A small helical binder for the regulatory protein GemA

Let's begin with a tryptophan. It sits in a loop between two helices of our target, the regulatory protein GemA from Chloroflexota, beside a surface that mixes aromatic rings with arginines and glutamates. Every structure and every effect on binding that you will hear about is a computed prediction, and nothing has been measured.

Here is the target, which may be just one domain of the protein: MQNTPIQKEIAEQDYQAGFTRVMWFAKQARRRGWKLSDRQLVHEIIQRERAARIREKSSLPMIGAEVRSAAWNHGQADALRTLLRAQRENTKKGL

And here is the starting design, a minibinder of 72 residues: SVEVDQAVEFLRDIAAKAKKKGLDSPEVRSAASDLIKAVREGKKTWLEAVDELNDAVNAERRRKKAAGENPD

This is the structural model for those sequences.
């Protein structure tokens, strides 16, 4: 199925919203002195990509209506990867 | 586990902030309770539960705004 310009714009908005939500989540965790382990970040990434693949293969709304788009899940996965890379870099520096 | 306890504390904090803003409808309170249970039972990840609770709070914010109420 070919995406229209409007559908591409909505997907980009969803991607950015998903990314932003994860960055907000990370900010809240840092304020509380909490860290997700590398293992937990990897687990979260896997679940976001699984959800994205499910969404990409489905043409029908999921029961529950609040299922996030594939683009939202991709945005979240990318933000989680950014956090994982930054966390691993900090571990190398002893921070 | 420490990660589950942190997730539960985070969910409770979201619910408490929603209450301060007048957004703790029965739907929001029920979502908070169900999501805490789901995280404790391993049925949802920390991020999934946080996303769903935020969605419930934002839905209540949109409802009040559409109704002419001023939640903030």
């Amino acid at each position: 199925m070919q995406n229209t310009p409007i559908q591409k714009e909505i997907a980009e908005q969803d991607y950015q919203a998903g990314f932003t939500r994860v960055m907000w989540f990370a900010k809240q965790a840092r304020r509380r002195g909490w860290k997700l382990s590398d293992r937990q970040l990897v687990h979260e990434i896997i679940q976001r990509e699984r959800a994205a693949r499910i969404r990409e293969k489905s043409s029908l709304p999921m029961i529950g209506a609040e299922v996030r788009s594939a683009a939202w899940n991709h945005g979240q996965a990318d933000a989680l990867r950014t956090l994982l890379r930054a966390q691993r870099e900090n571990t190398k520096k002893g921070l | 586990s420490v990660e589950v306890d942190q997730a539960v504390e985070f969910l409770r904090d979201i619910a408490a902030k929603a209450k301060k803003k007048g957004l703790d409808s029965p739907e929001v309170r029920s979502a908070a309770s169900d999501l805490i249970k789901a995280v404790r039972e391993g049925k949802k990840t920390w991020l999934e539960a946080v996303d769903e609770l935020n969605d419930a709070v934002n839905a209540e914010r949109r409802r009040k705004k559409a109704a002419g109420e001023n939640p903030d």

That tryptophan is the target's W34. The binder's first helix lies against it and the neighbouring R32, while the binder's third helix runs across the target's F25, E44 and R21. A script chooses the swaps, and we compare each mutant with the baseline, meaning the best design so far.

We start with Q6Y. The binder's Q6, in the first helix, rests against the target's W34. This mutant is inferior by the score. The tyrosine also rests on W34 and finds no other partner. Two aromatic rings can stack well, but here the extra bulk seems to buy nothing, so we keep the glutamine.

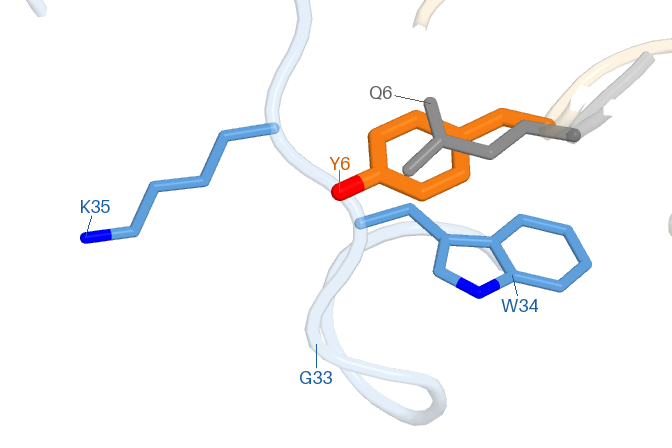
Q6Y beside the target's G33, W34 and K35, with the old side chain in gray, the new one in orange and the target's residues in blue. In every panel, a dashed line is a polar contact in that particular model; the text follows the consensus of the predictions, so the two can differ.

Now take A59K, in the binder's third helix, where the alanine has no lasting contact with the target. By the score, the mutant is level with the baseline. The lysine doesn't engage the target either, which probably explains the indifference, and we leave the swap behind.

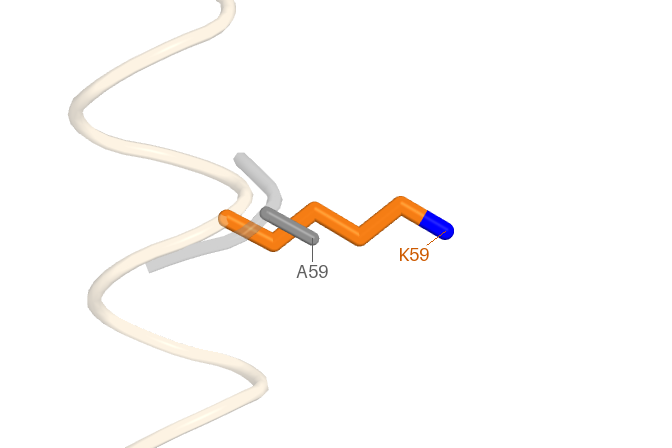
A59K, with no target residue near enough to be drawn.

With E9W we return to the first helix, where the binder's glutamate leans on the target's W34. The score comes out about even. The new tryptophan lies against the target's R32 instead. Aromatic rings often pair well with arginine, but this looks like trading one contact for another, and the baseline stands.

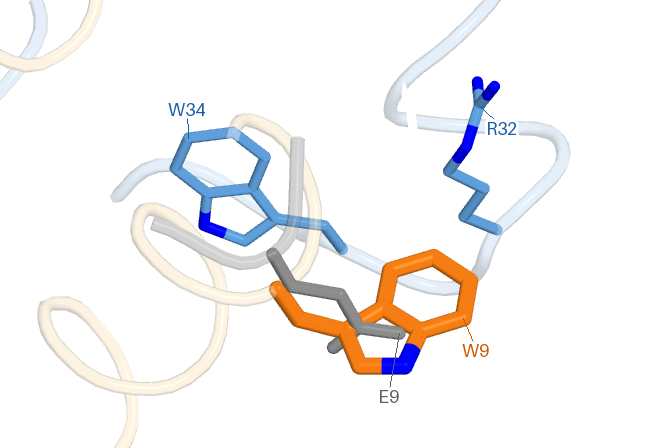
E9W with the target's R32 and W34.

Next is W46Y. The binder's W46, at the start of the third helix, sits against the target's F25, W34 and L36. The mutant is far superior by the score, and it becomes our baseline. Tyrosine keeps W34 and L36, gives up F25, reaches Q40, and makes a backbone hydrogen bond to the target's E44. Notice that the first helix responds too. The binder's E3 now hydrogen-bonds to the backbone of the target's S37, Q6 hydrogen-bonds to W34, and A7 touches that ring as E9 lets go. My reading is that tryptophan was too bulky for both helices to settle in.

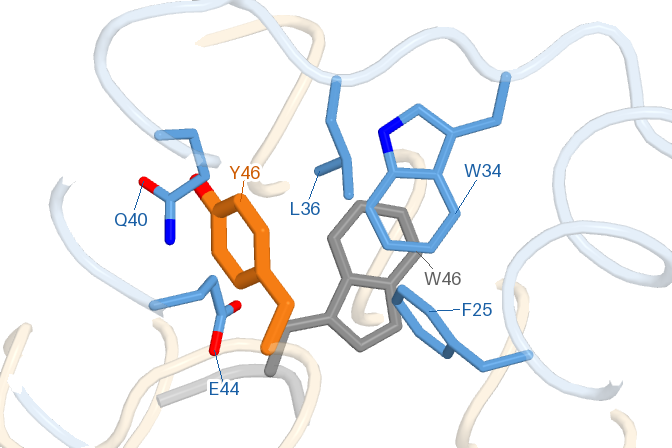
W46Y among the target's F25, W34, L36, Q40 and E44.

On this new baseline comes A59K again, with the binder's alanine still making no regular contact. Once more the score is essentially unchanged. The lysine still finds no partner on the target, so alanine stays.

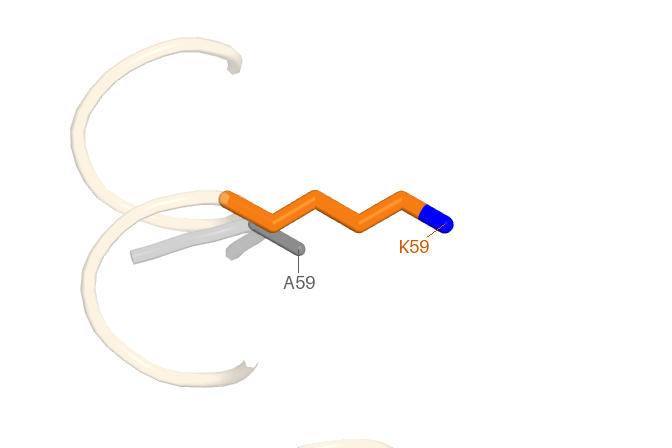
A59K in the Y46 background, with no target residue within drawing range.

Consider Q6F. The binder's glutamine now both touches the target's W34 and hydrogen-bonds to it. By the score, this mutant is inferior by a wide margin. Phenylalanine contacts the target's R32 and W34 but cannot make the hydrogen bond. The binder's E3 also loses its bonds to S37, and A7 comes off W34. Both aromatic swaps here have lost ground, which suggests that a ring crowds the approach to this loop.

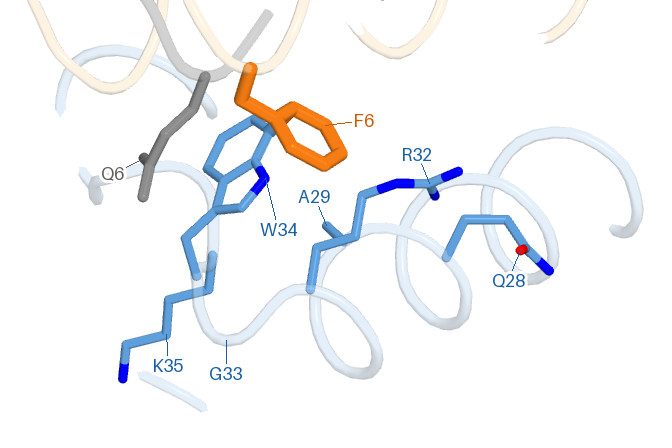
Q6F near the target's Q28, A29, R32, G33, W34 and K35.

D13E lengthens an acidic side chain in the first helix by one carbon. The binder's aspartate nestles against the target's R32 and forms a salt bridge with it. The mutant proves inferior by the score. Glutamate keeps the salt bridge but loses the close packing, so the shorter reach probably fits better, and we retain D13.

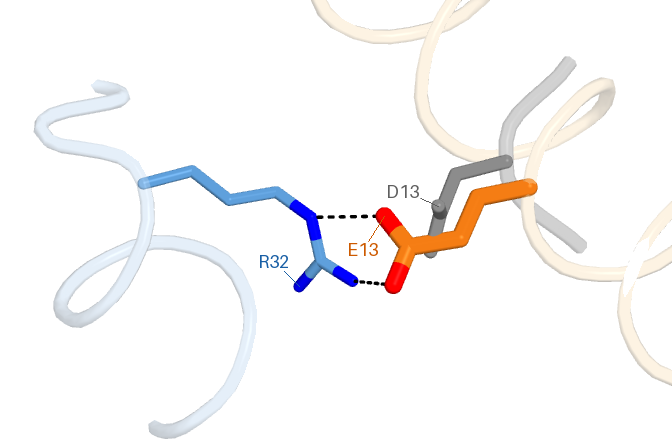
D13E and the target's R32.

Now a pair, F10V/Y46H. The binder's F10 is surrounded by the target's W24, F25, Q28, R32 and W34, while Y46 touches W34, L36 and Q40 and bonds to E44 through the backbone. This mutant is far inferior by the score. The prediction cannot place the binder reliably, so we have no new contacts to read. Valine would plausibly leave a hole where the phenyl ring was, but with histidine arriving at the same time, we can't assign the loss to either swap.

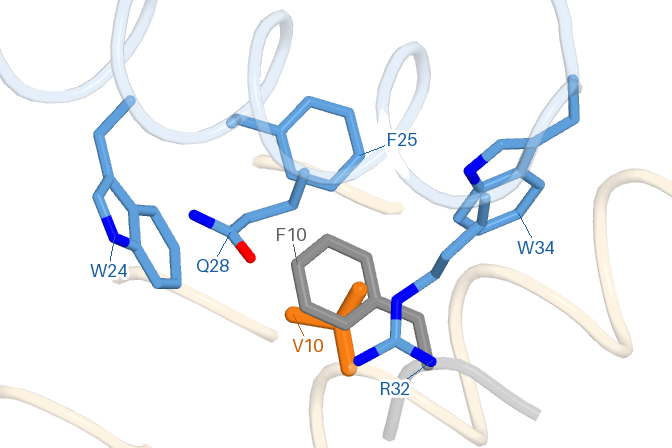
The F10V swap of F10V/Y46H, with the target's W24, F25, Q28, R32 and W34.

In Y46F/D51E, the same tyrosine loses its hydroxyl, and an aspartate in the third helix grows longer. That aspartate, the binder's D51, makes a salt bridge with the target's R21 and a hydrogen bond to Q76. The score marks the mutant as greatly inferior. Phenylalanine reproduces the tyrosine's contacts. Glutamate keeps the bridge and lies against R21 and W72, but drops Q76. Meanwhile the binder's L47 leaves the target's V22 and L80, and T45 leaves H43. Perhaps the longer acid nudges the helix out of its seat, although we haven't separated the two swaps.

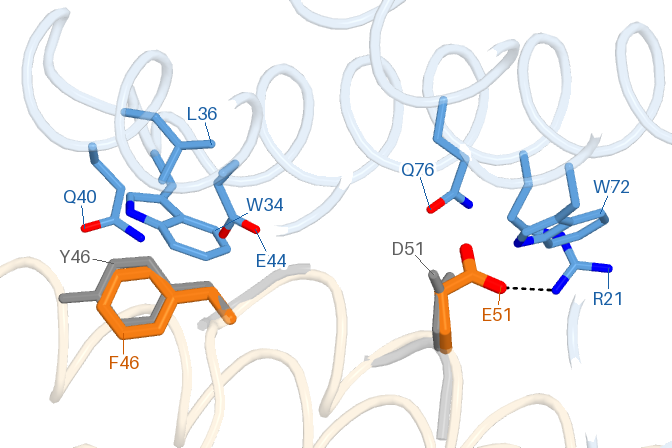
Y46F/D51E with the target's R21, W34, L36, Q40, E44, W72 and Q76.

What about Y46A, which removes the ring lying against the target's W34, L36 and Q40? By the score, it is roughly equal to the baseline, and tyrosine stays. Alanine still touches W34 and preserves the backbone bond to E44. The binder's E3 picks up Q40 while losing its bond to the S37 backbone, and A7 loses W34. So the ring appears dispensable, which fits the idea that W46Y helped mainly by relieving bulk.

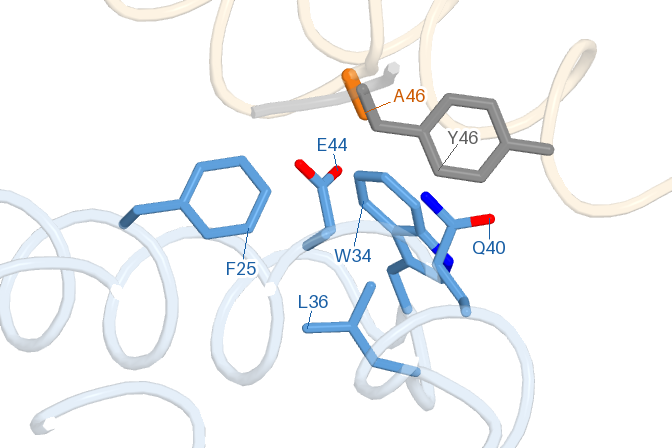
Y46A with the target's F25, W34, L36, Q40 and E44.

Move one position along to L47R. The binder's leucine sits among the target's V22, F25 and L80, with its backbone bonded to E44. The mutant is far inferior by the score, and no trustworthy arrangement of the complex emerges. The likely trouble is that a long, charged side chain is costly to bury in such a greasy patch.

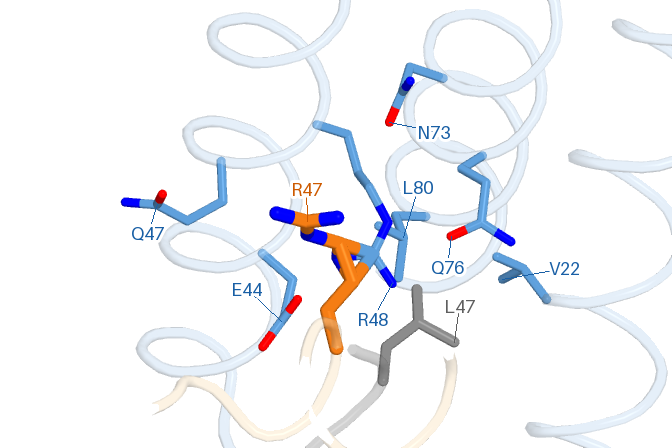
L47R with the target's V22, E44, Q47, R48, N73, Q76 and L80.

Y46D puts an acid in place of the binder's tyrosine, with its contacts to the target's W34, L36 and Q40 and its backbone bond to E44. Here the score shows a markedly inferior mutant. Aspartate hydrogen-bonds to Q40, but the rest of those contacts go, and the binder's K17 comes near the target's similarly charged R31. Since alanine was tolerated, small size is an unlikely cause. I suspect the negative charge, placed between hydrophobic residues and the acidic E44.

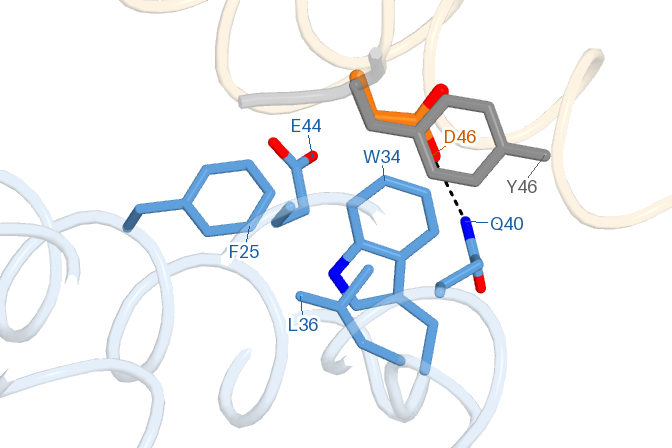
Y46D with the target's F25, W34, L36, Q40 and E44.

Back in the first helix we have D5P/A7I. The binder's D5 has no consistent target contact, and A7 touches the target's W34. This mutant is superior by the score and takes over as the baseline. Proline makes no contact either, while isoleucine offers W34 a larger hydrophobic surface. The binder's N-terminus also rearranges: V2 settles on W34, pairs backbone to backbone with the target's K35, and makes a backbone hydrogen bond to Q40. The hydrogen bonds from E3 to S37 and from Q6 to W34 disappear. Proline may shape the start of the helix and isoleucine may improve the packing, but the credit belongs to the pair.

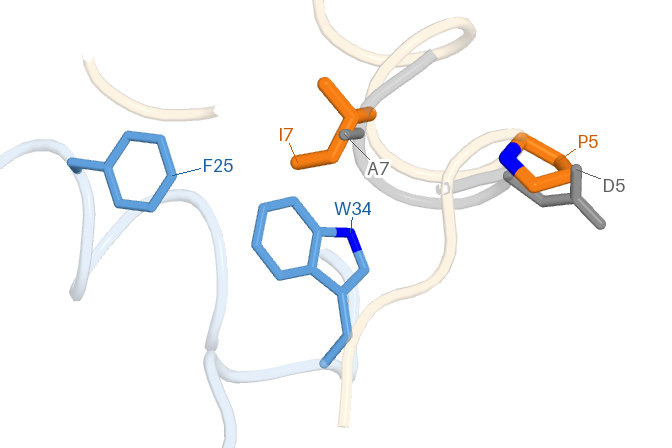
D5P/A7I with the target's F25 and W34.

E48R/D51E changes two acids in the third helix. The binder's E48 lies against the target's R48 in a salt bridge, and D51 bridges to R21, touches W72 and hydrogen-bonds to Q76. By the score, the mutant is inferior. The binder's new arginine finds the target's E66, but it also faces the positive charge of the target's R48. E51 keeps W72 and Q76 and touches R21 without a salt bridge, and the backbone bond from Y46 to E44 is lost. Charge repulsion and the longer acid could both contribute.

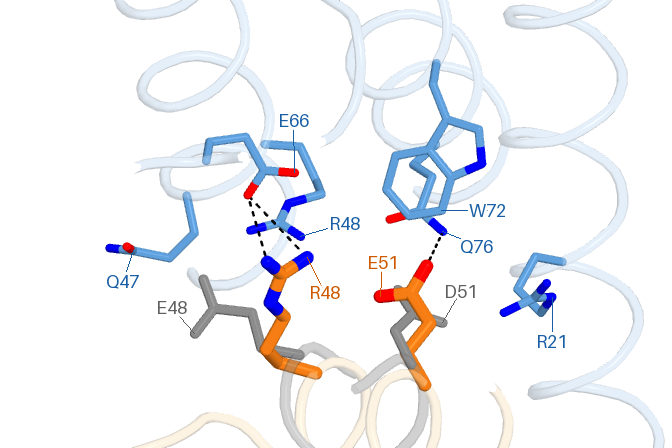
E48R/D51E with the target's R21, Q47, R48, E66, W72 and Q76.

Then D51N, which keeps the size of that aspartate and removes its charge, at the same spot among the target's R21, W72 and Q76. The score rates this mutant superior, so we carry it forward. The salt bridge gives way to hydrogen bonds with R21, one involving backbone, while W72 and Q76 remain. The binder's N54 now reaches R21 too, though E48 no longer packs against the target's R48. An amide can both donate and accept hydrogen bonds and is cheaper to shield from water, which may matter more here than charge.

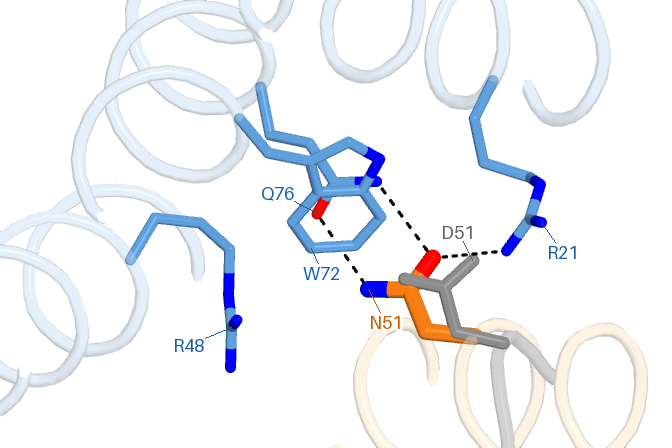
D51N with the target's R21, R48, W72 and Q76.

Now I7T, where the binder's isoleucine rests on the target's W34. The mutant comes out far inferior by the score. Threonine still touches W34, and the binder's Q6 regains its hydrogen bond there, but V2 loses both W34 and its backbone pairing with K35, and S1 leaves the target's S37. With P5 present in both designs, this isolates position 7. The larger, nonpolar side chain seems to help hold the N-terminus against the loop, so isoleucine stays.

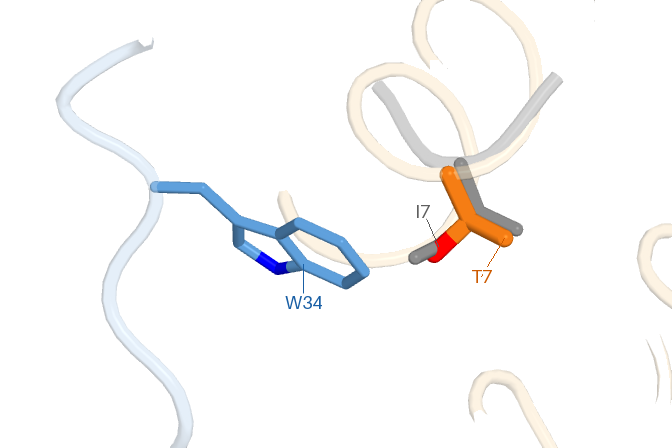
I7T against the target's W34.

That leaves D5P/A7I/W46Y/D51N as our best design, far superior to the start by the score, with a confidently predicted interface: SVEVPQIVEFLRDIAAKAKKKGLDSPEVRSAASDLIKAVREGKKTYLEAVNELNDAVNAERRRKKAAGENPD

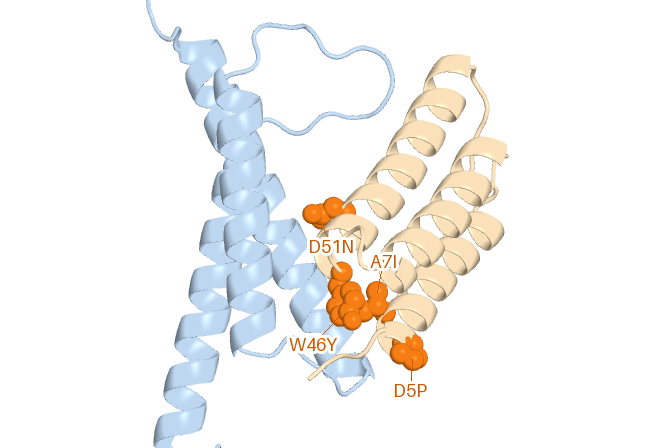
The whole final complex, with the target in pale blue, the binder in pale orange and the side chains that differ from the start as orange spheres.

So what does GemA want from a binder? The predictions favor nonpolar packing around its W34, from the binder's V2 and an isoleucine at 7 accompanied by P5, with glutamine at 6. They favor keeping F10 against the target's W24, F25 and W34, though it was never changed alone, and L47 against V22, F25 and L80. At binder position 46, tyrosine or alanine serves, with the backbone bonded to the target's E44. In the final model, that bond is the tyrosine's only steady contact.

On the polar side, the predictions favor short side chains: aspartate at 13 for the target's R32, and asparagine at 51 for R21 and Q76. They argue against aromatic rings at 6, threonine at 7, glutamate at 13, tryptophan or aspartate at 46, and arginine at 47. More tentatively, since these came only in pairs, I would avoid glutamate at 51 and keep the binder's E48 facing the target's R48.